Redesigning a minibinder against a Bacillales acyl-CoA dehydrogenase family protein

The target was an acyl-CoA dehydrogenase family protein from Bacillales, possibly a single domain of it, and the binder was a 75-residue miniprotein.

Target sequence: MAFAHPCDVLSIATAALAYSAHAANHYSPNSIDGTIADLPNVQQKIGEAELLRMRSRHFLYSVARKWDESTSAEREQMQGELGAAKHSVVNDALSIVDLAMRVVGAKSLAADNPLGRYYRDVRAGLHNPPMDDMTIIQLAKSTFERHP

Starting binder: MSEMKKLLKEALEYLENGKQEEALQKLKKVIGMPITDKEIYELIFKAFKILDNNPFMGDSDTSEVKKLIREVLSQ

Computed backbone of the complex, before any changes:
């Protein structure tokens, strides 16, 4: 399916966010009252990650739904949207996992912590075609063609 | 009963009743928990990924998700 790779990448990012949010709710260092979930800088990271997750999921779903409802001829005209969805989801997922790792801190790199694997798996998505700069170039070219 | 198994039983019941989104929310909570058993973790992650991806695949079949959840619960 044309959407299998971006869907997998977004699921990994969702799991990373869930892991970091749970960790933040359960870590109470001696230097603070409560958990690190109460710290403004942790709230900022979790909130931004959730914003990216929501935005990426809605965009991917919207493109996938349009594809399912399209004829073969209409699908031929969707290459820009497919590229845009892949670009957005993969780059947002990288940001989400990075934010999750910053919340968890150095423990995110431990061999038994899933966040390191999540990061490597999501980052591998940048190497799946279409490549990011080609997507951006094609979007620019199609825009110029619409506004001669 | 562990919190993980409670959430998984709730997810399974939602799936039996055709409530995929509600089941997905339960699996999201489970996948965020610290799960140290690698085999259990892999089963749960696979179940989560399939269900999380279903809206994009045009596939409403949840039989594999239920099978994976039942396998974890049988531990």

The site was almost entirely helical. One stretch of the target presented C7, D8, S11, I12, T14, A15, A18, Y19 and H22, flanked by R57, L60 and Y61 on one side and R117 and Y118 on the other. The binder met it mainly with its third helix, helped by the second. All structures and binding changes described here were computed by a model, with nothing measured at the bench.

1. A23G with K49M was predicted to bind far worse than the starting design. Binder A23, in helix 2, had made no consistent contact, while K49, in helix 3, had rested against target D8. Methionine removed a positive charge beside that acid, a plausible cost, but the model could not place the variant reliably enough to confirm it.

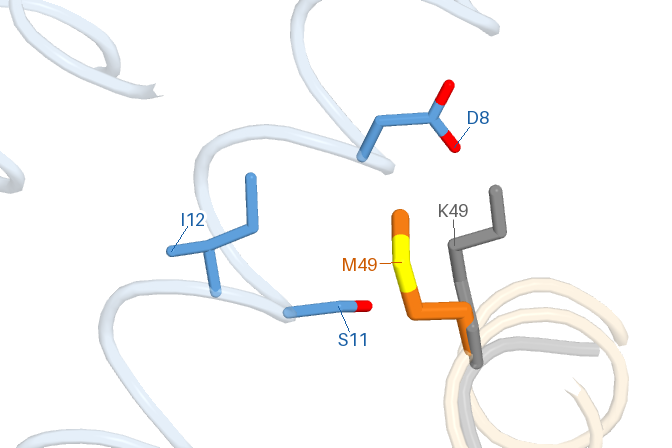
Binder K49M beside target D8, S11 and I12, with the old side chain gray, the new one orange and target residues blue. Throughout, dashed lines are the polar contacts of just the one model drawn; only those that persist from model to model count as bonds in the text.

2. L24V, P55A and F56L together ranked worse than the starting design. In helix 3, leucine 56 still reached target C7, R57, L60 and Y61, but alanine 55 only grazed the Y61 ring that proline had leaned on. Valine 24 lost a marginal contact with target R57. Smaller side chains probably filled this hydrophobic patch less well.

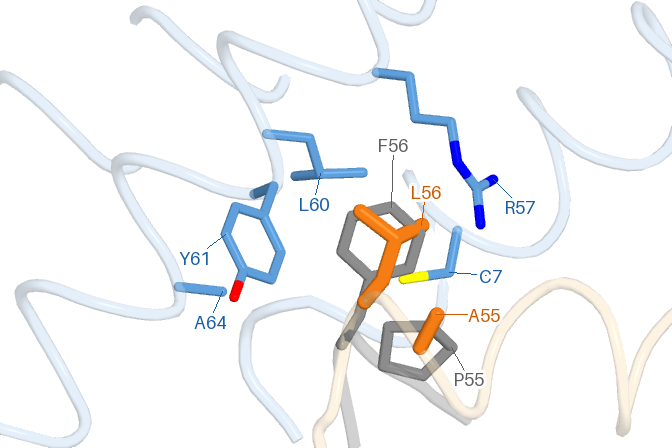
Binder F56L and P55A with target C7, R57, L60, Y61 and A64.

3. The variant carrying G32M and F48Y was far less likely to bind, by the model, and had no dependable docked position. Binder G32, in helix 2, had just brushed target A18, Y19 and H22, and F48, in helix 3, had lain against target S11 and T14. Both substitutions added bulk where the helices meet, so either could have caused crowding.

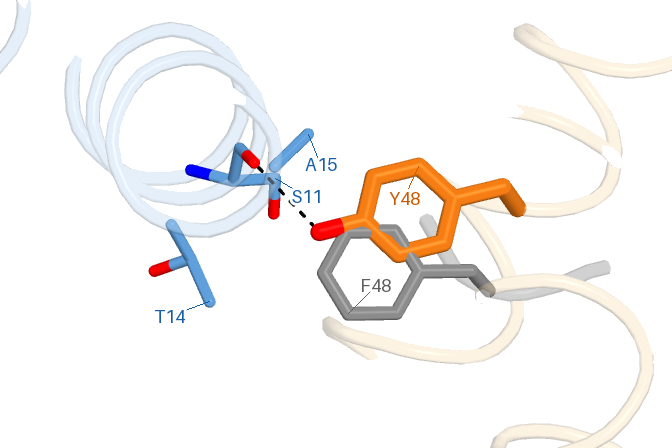
Binder F48Y near target S11, T14 and A15.

4. F48W with N53D was predicted to destabilize the complex severely, leaving its geometry uncertain. Binder N53 had touched target C7 and hydrogen-bonded to D8 and S11. Aspartate cannot donate those bonds as an amide can, and would bring a negative charge next to D8. Tryptophan may also have been a poor fit over target S11 and T14.

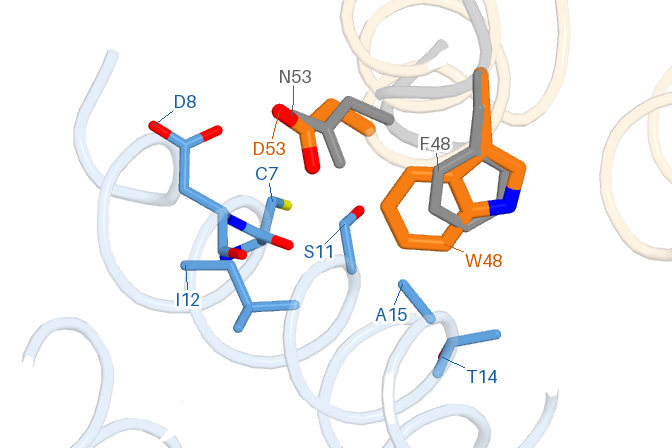
Binder F48W and N53D, laid onto the earlier pose, with target C7, D8, S11, I12, T14 and A15.

5. Combining I31E, F45R and P55L gave a variant that ranked far worse. Binder I31 had covered target A15, F45 had sat against target I12, A15 and Y118, and P55 had met target Y61. No trustworthy arrangement emerged, but putting charges onto the nonpolar surface around A15 was a likely liability.

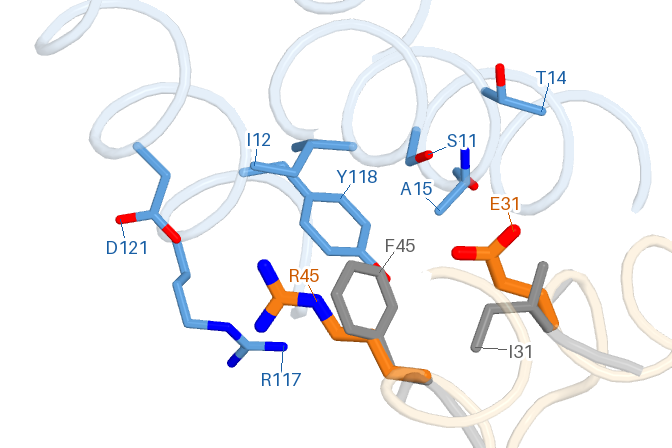
Binder F45R and I31E, laid onto the earlier pose, with target residues including I12, A15 and Y118.

6. L24D and I31L were predicted to weaken binding. Binder position 24 lost its faint contact with target R57, and leucine 31 only skimmed target A15 and Y19, where isoleucine had sat firmly on A15. A new salt bridge from binder E42 to target R117 did not compensate. Leucine's different branching may have suited this spot less well.

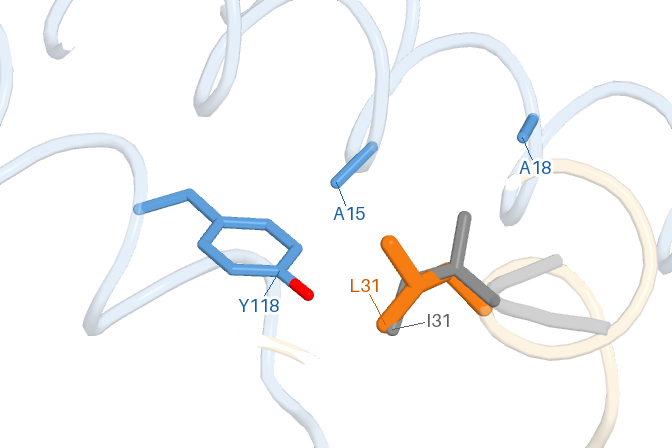
Binder I31L with target A15, A18 and Y118.

7. I31V with Y41H was predicted to bind better and became the best design so far. Valine, β-branched like isoleucine, kept the contact with target A15. Histidine 41, in helix 3, preserved tyrosine's packing and hydrogen bond with target Y118 and added a hydrogen bond to target R117. That bond may have helped, though neither substitution was tested alone.

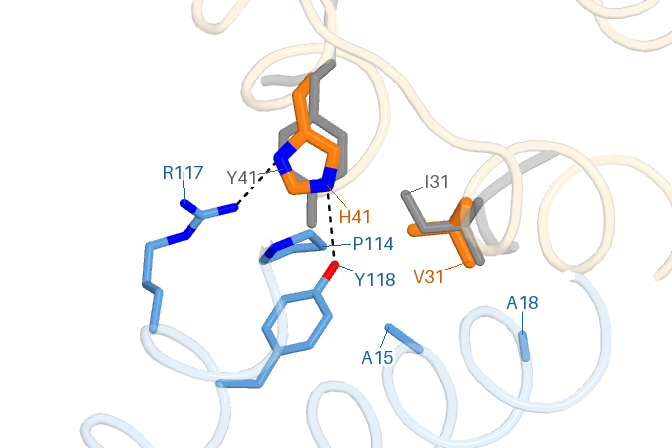
Binder Y41H and I31V with target A15, A18, P114, R117 and Y118.

8. F48Y and F56V, added to variant 7, ranked far worse, and the model found no convincing way to dock the binder. Valine was probably too short to span target C7, R57, L60 and Y61 as phenylalanine had. Tyrosine 48 had also featured in variant 3, raising the suspicion that its hydroxyl was unwelcome near target S11 and T14.

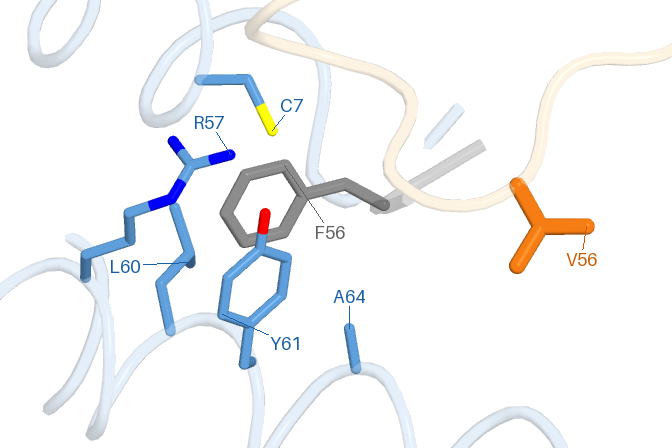
Binder F56V, laid onto the earlier pose, with target C7, R57, L60, Y61 and A64.

9. K28I with M57R was predicted to stabilize the complex, and both were carried forward. Binder K28, in helix 2, had been close to the like charge of target R53; isoleucine removed that likely repulsion and settled against target T14. The binder's new R57 kept methionine's contact with target M1 but gave up A4 and C7. Binder K49 also gained a salt bridge to target D8, so electrostatics may explain the improvement.

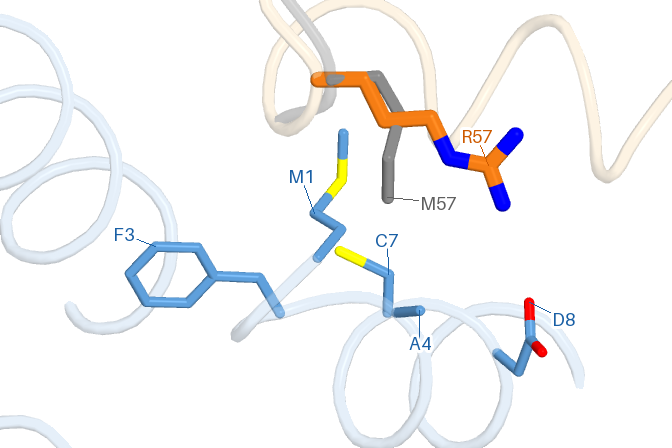
Binder M57R with target M1, F3, A4, C7 and D8.

10. D52E and N53T made binding less likely than for variant 9, by the model. Binder D52 had hydrogen-bonded to target S11 and held target R57 through a salt bridge and a backbone hydrogen bond. The longer glutamate bonded to S11 and T14 but let go of R57. Threonine 53 still touched target C7 but lost the bonds to D8 and S11. Packing also slackened at binder H41 and K49.

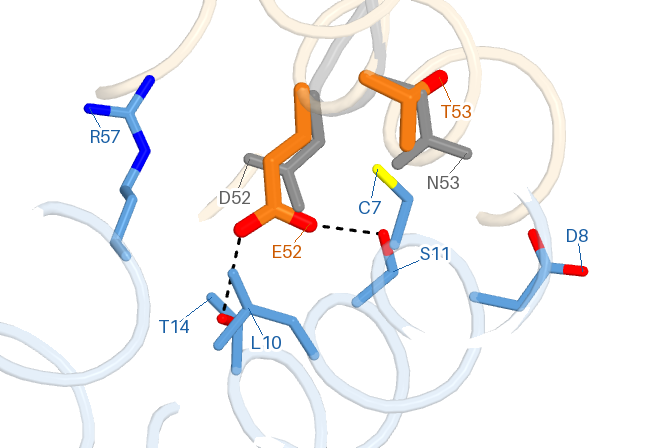
Binder D52E and N53T with target C7, D8, L10, S11, T14 and R57.

11. The pair F48H and K49H ranked worse. Histidine 48 stayed against target T14 and hydrogen-bonded to the backbone of S11, while histidine 49 exchanged the salt bridge with target D8 for a hydrogen bond. These bonds apparently could not replace a nonpolar ring and a full positive charge.

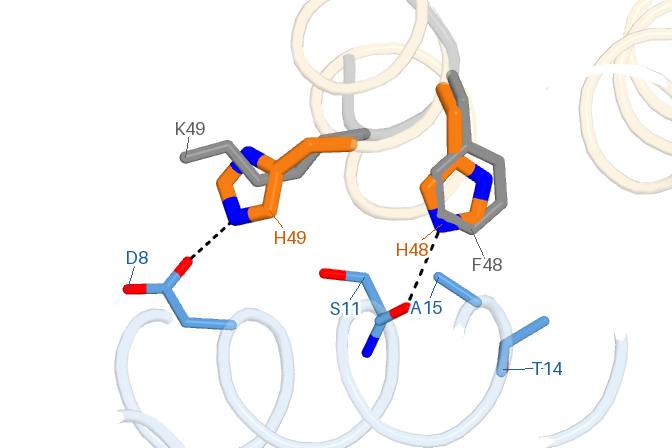
Binder F48H and K49H with target D8, S11, T14 and A15.

12. G32M, M33S and F56M were predicted to bind far worse, with no reliable placement of the binder. Binder G32 and the loop residue M33 had been in only glancing contact around target Y19 and H22. Methionine may again have crowded position 32, and at 56 it replaced a flat ring beside target L60 and Y61 with a flexible chain.

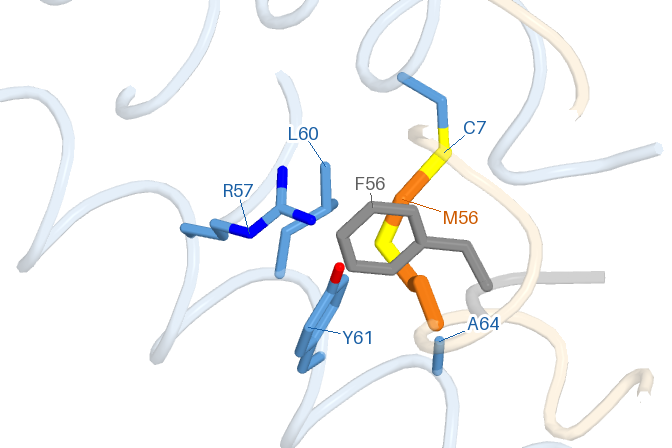
Binder F56M with target C7, R57, L60, Y61 and A64.

13. A23G, N53Q and N54M ranked better, making this the best design so far. Glutamine 53 retained asparagine's contacts with target C7, D8 and S11 and added a hydrogen bond to the C7 backbone, although binder K49 lost its packing against D8. Binder positions 23 and 54 had no lasting target contact before or after, so the longer amide was the likeliest contributor. A23G was tolerated here, casting suspicion on K49M in variant 1.

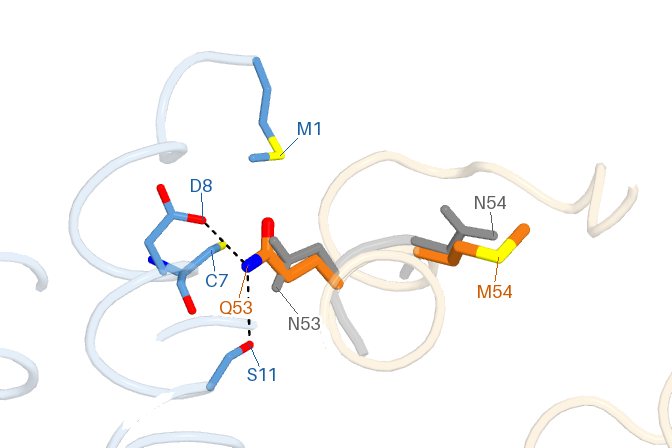
Binder N53Q and N54M with target M1, C7, D8 and S11.

14. Relative to variant 13, P34E with F56N was predicted to destabilize the complex greatly. In the binder's loop, glutamate 34 traded proline's contact with target H22 for packing and a hydrogen bond with Y19. Asparagine 56 lost hold of the whole patch around target L60, and binder P55 and R57 came away from target Y61 and M1. This suggested that F56 had anchored that end of the helix.

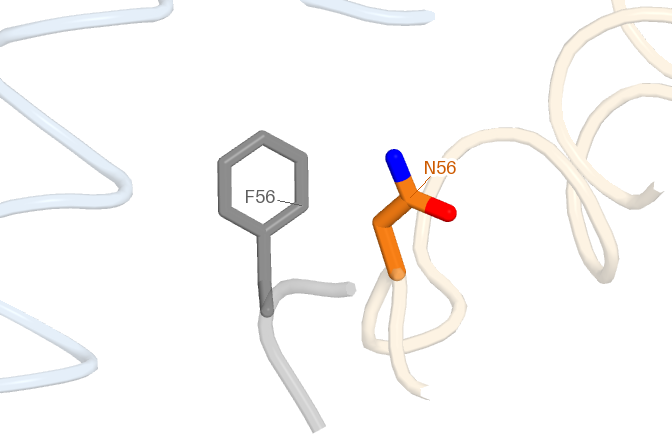
Binder F56N, with the old binder laid onto the new pose and no target residue close enough to draw.

15. D52E with P55M was less likely to bind, by the model. Glutamate kept the bond to target S11 and the salt bridge to target R57 but lost the backbone hydrogen bond, and methionine hardly reached target Y61. Binder Q53 lost its bonds to target S11 and the C7 backbone, and binder K49 its salt bridge to D8. New contacts from binder E21 to target R57 and binder F56 to target L10 evidently did not offset the disrupted network.

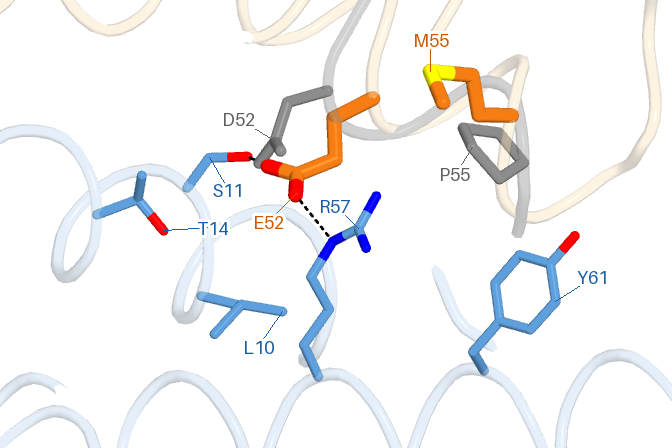
Binder D52E and P55M with target L10, S11, T14, R57 and Y61.

16. G32S and R57L ranked far worse. Leucine 57 still touched target M1. Serine 32 pressed against target A18 and H22, while binder I28 and P34 lost contact with target T14 and H22, respectively. Even a small side chain at 32 may have wedged helix 2 away, consistent with both G32M variants, though the lost charge at binder 57 could also have mattered.

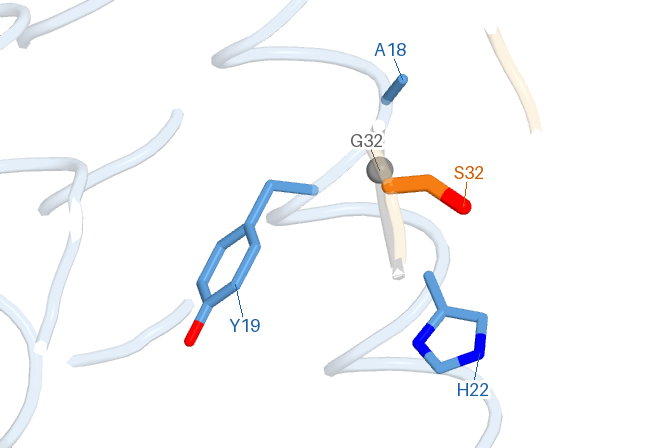
Binder G32S with target A18, Y19 and H22.

17. M33F, F45S and R57K together were predicted to bind worse. Phenylalanine 33 gained contact with target H22, but serine 45 left target I12, A15 and Y118 uncovered, probably the main cost. Lysine 57 left target M1 and only brushed D68. Binder H41 also lost its hydrogen bond to target Y118, and binder K49 its salt bridge to D8.

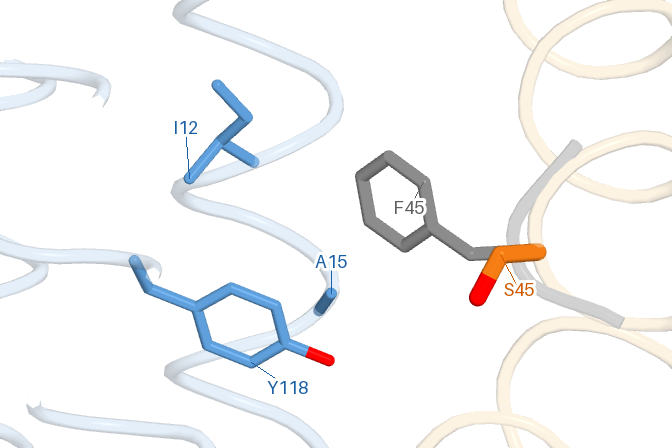
Binder F45S with target I12, A15 and Y118.

18. H41A with F48N ranked far worse, and the model could not settle on a bound arrangement. Alanine could not supply histidine's hydrogen bond or ring contact with target Y118, and asparagine offered a small polar group where phenylalanine had covered target S11 and T14. Either loss could have been responsible.

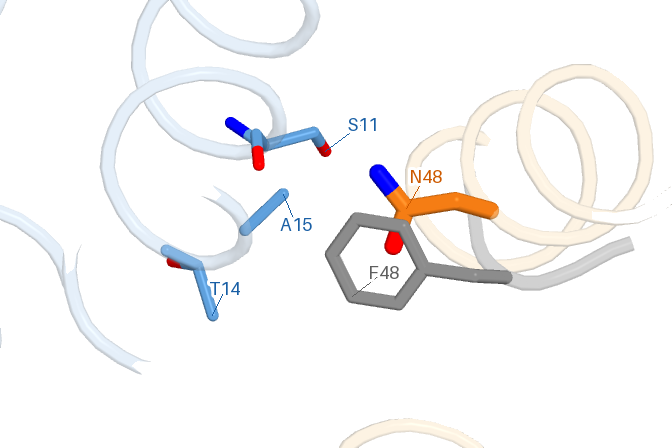
Binder F48N, laid onto the earlier pose, with target S11, T14 and A15.

The best design overall was variant 13, carrying A23G, K28I, I31V, Y41H, N53Q, N54M and M57R. It ranked far better than the start, with a confidently predicted interface.

Final binder: MSEMKKLLKEALEYLENGKQEEGLQKLIKVVGMPITDKEIHELIFKAFKILDQMPFRGDSDTSEVKKLIREVLSQ

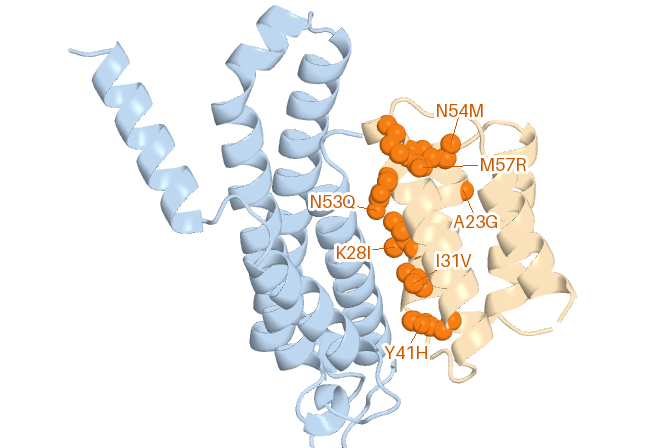
The final complex, with the target pale blue, the binder pale orange and side chains that differ from the start as orange spheres.

The predictions favored a binder with phenylalanines along helix 3: F45 on target I12, A15 and Y118, F48 on target S11 and T14, and F56 on target C7, R57, L60 and Y61, with binder P55 alongside. Among these, the polar positions called for the right charge and reach: lysine at 49 for target D8, aspartate at 52 for target S11 and R57, and an amide at 53, preferably glutamine, for target C7, D8 and S11. At the edges, the model favored histidine at 41 against target Y118, arginine at 57 near target M1, and β-branched nonpolar residues at 28 and 31 over target T14 and A15.

The predictions argued against any replacement of the phenylalanines tried here, a side chain at binder position 32, glutamate at 52, an acid facing target D8, and charges over target A15. Because substitutions were always made in groups, each of these preferences remains an inference.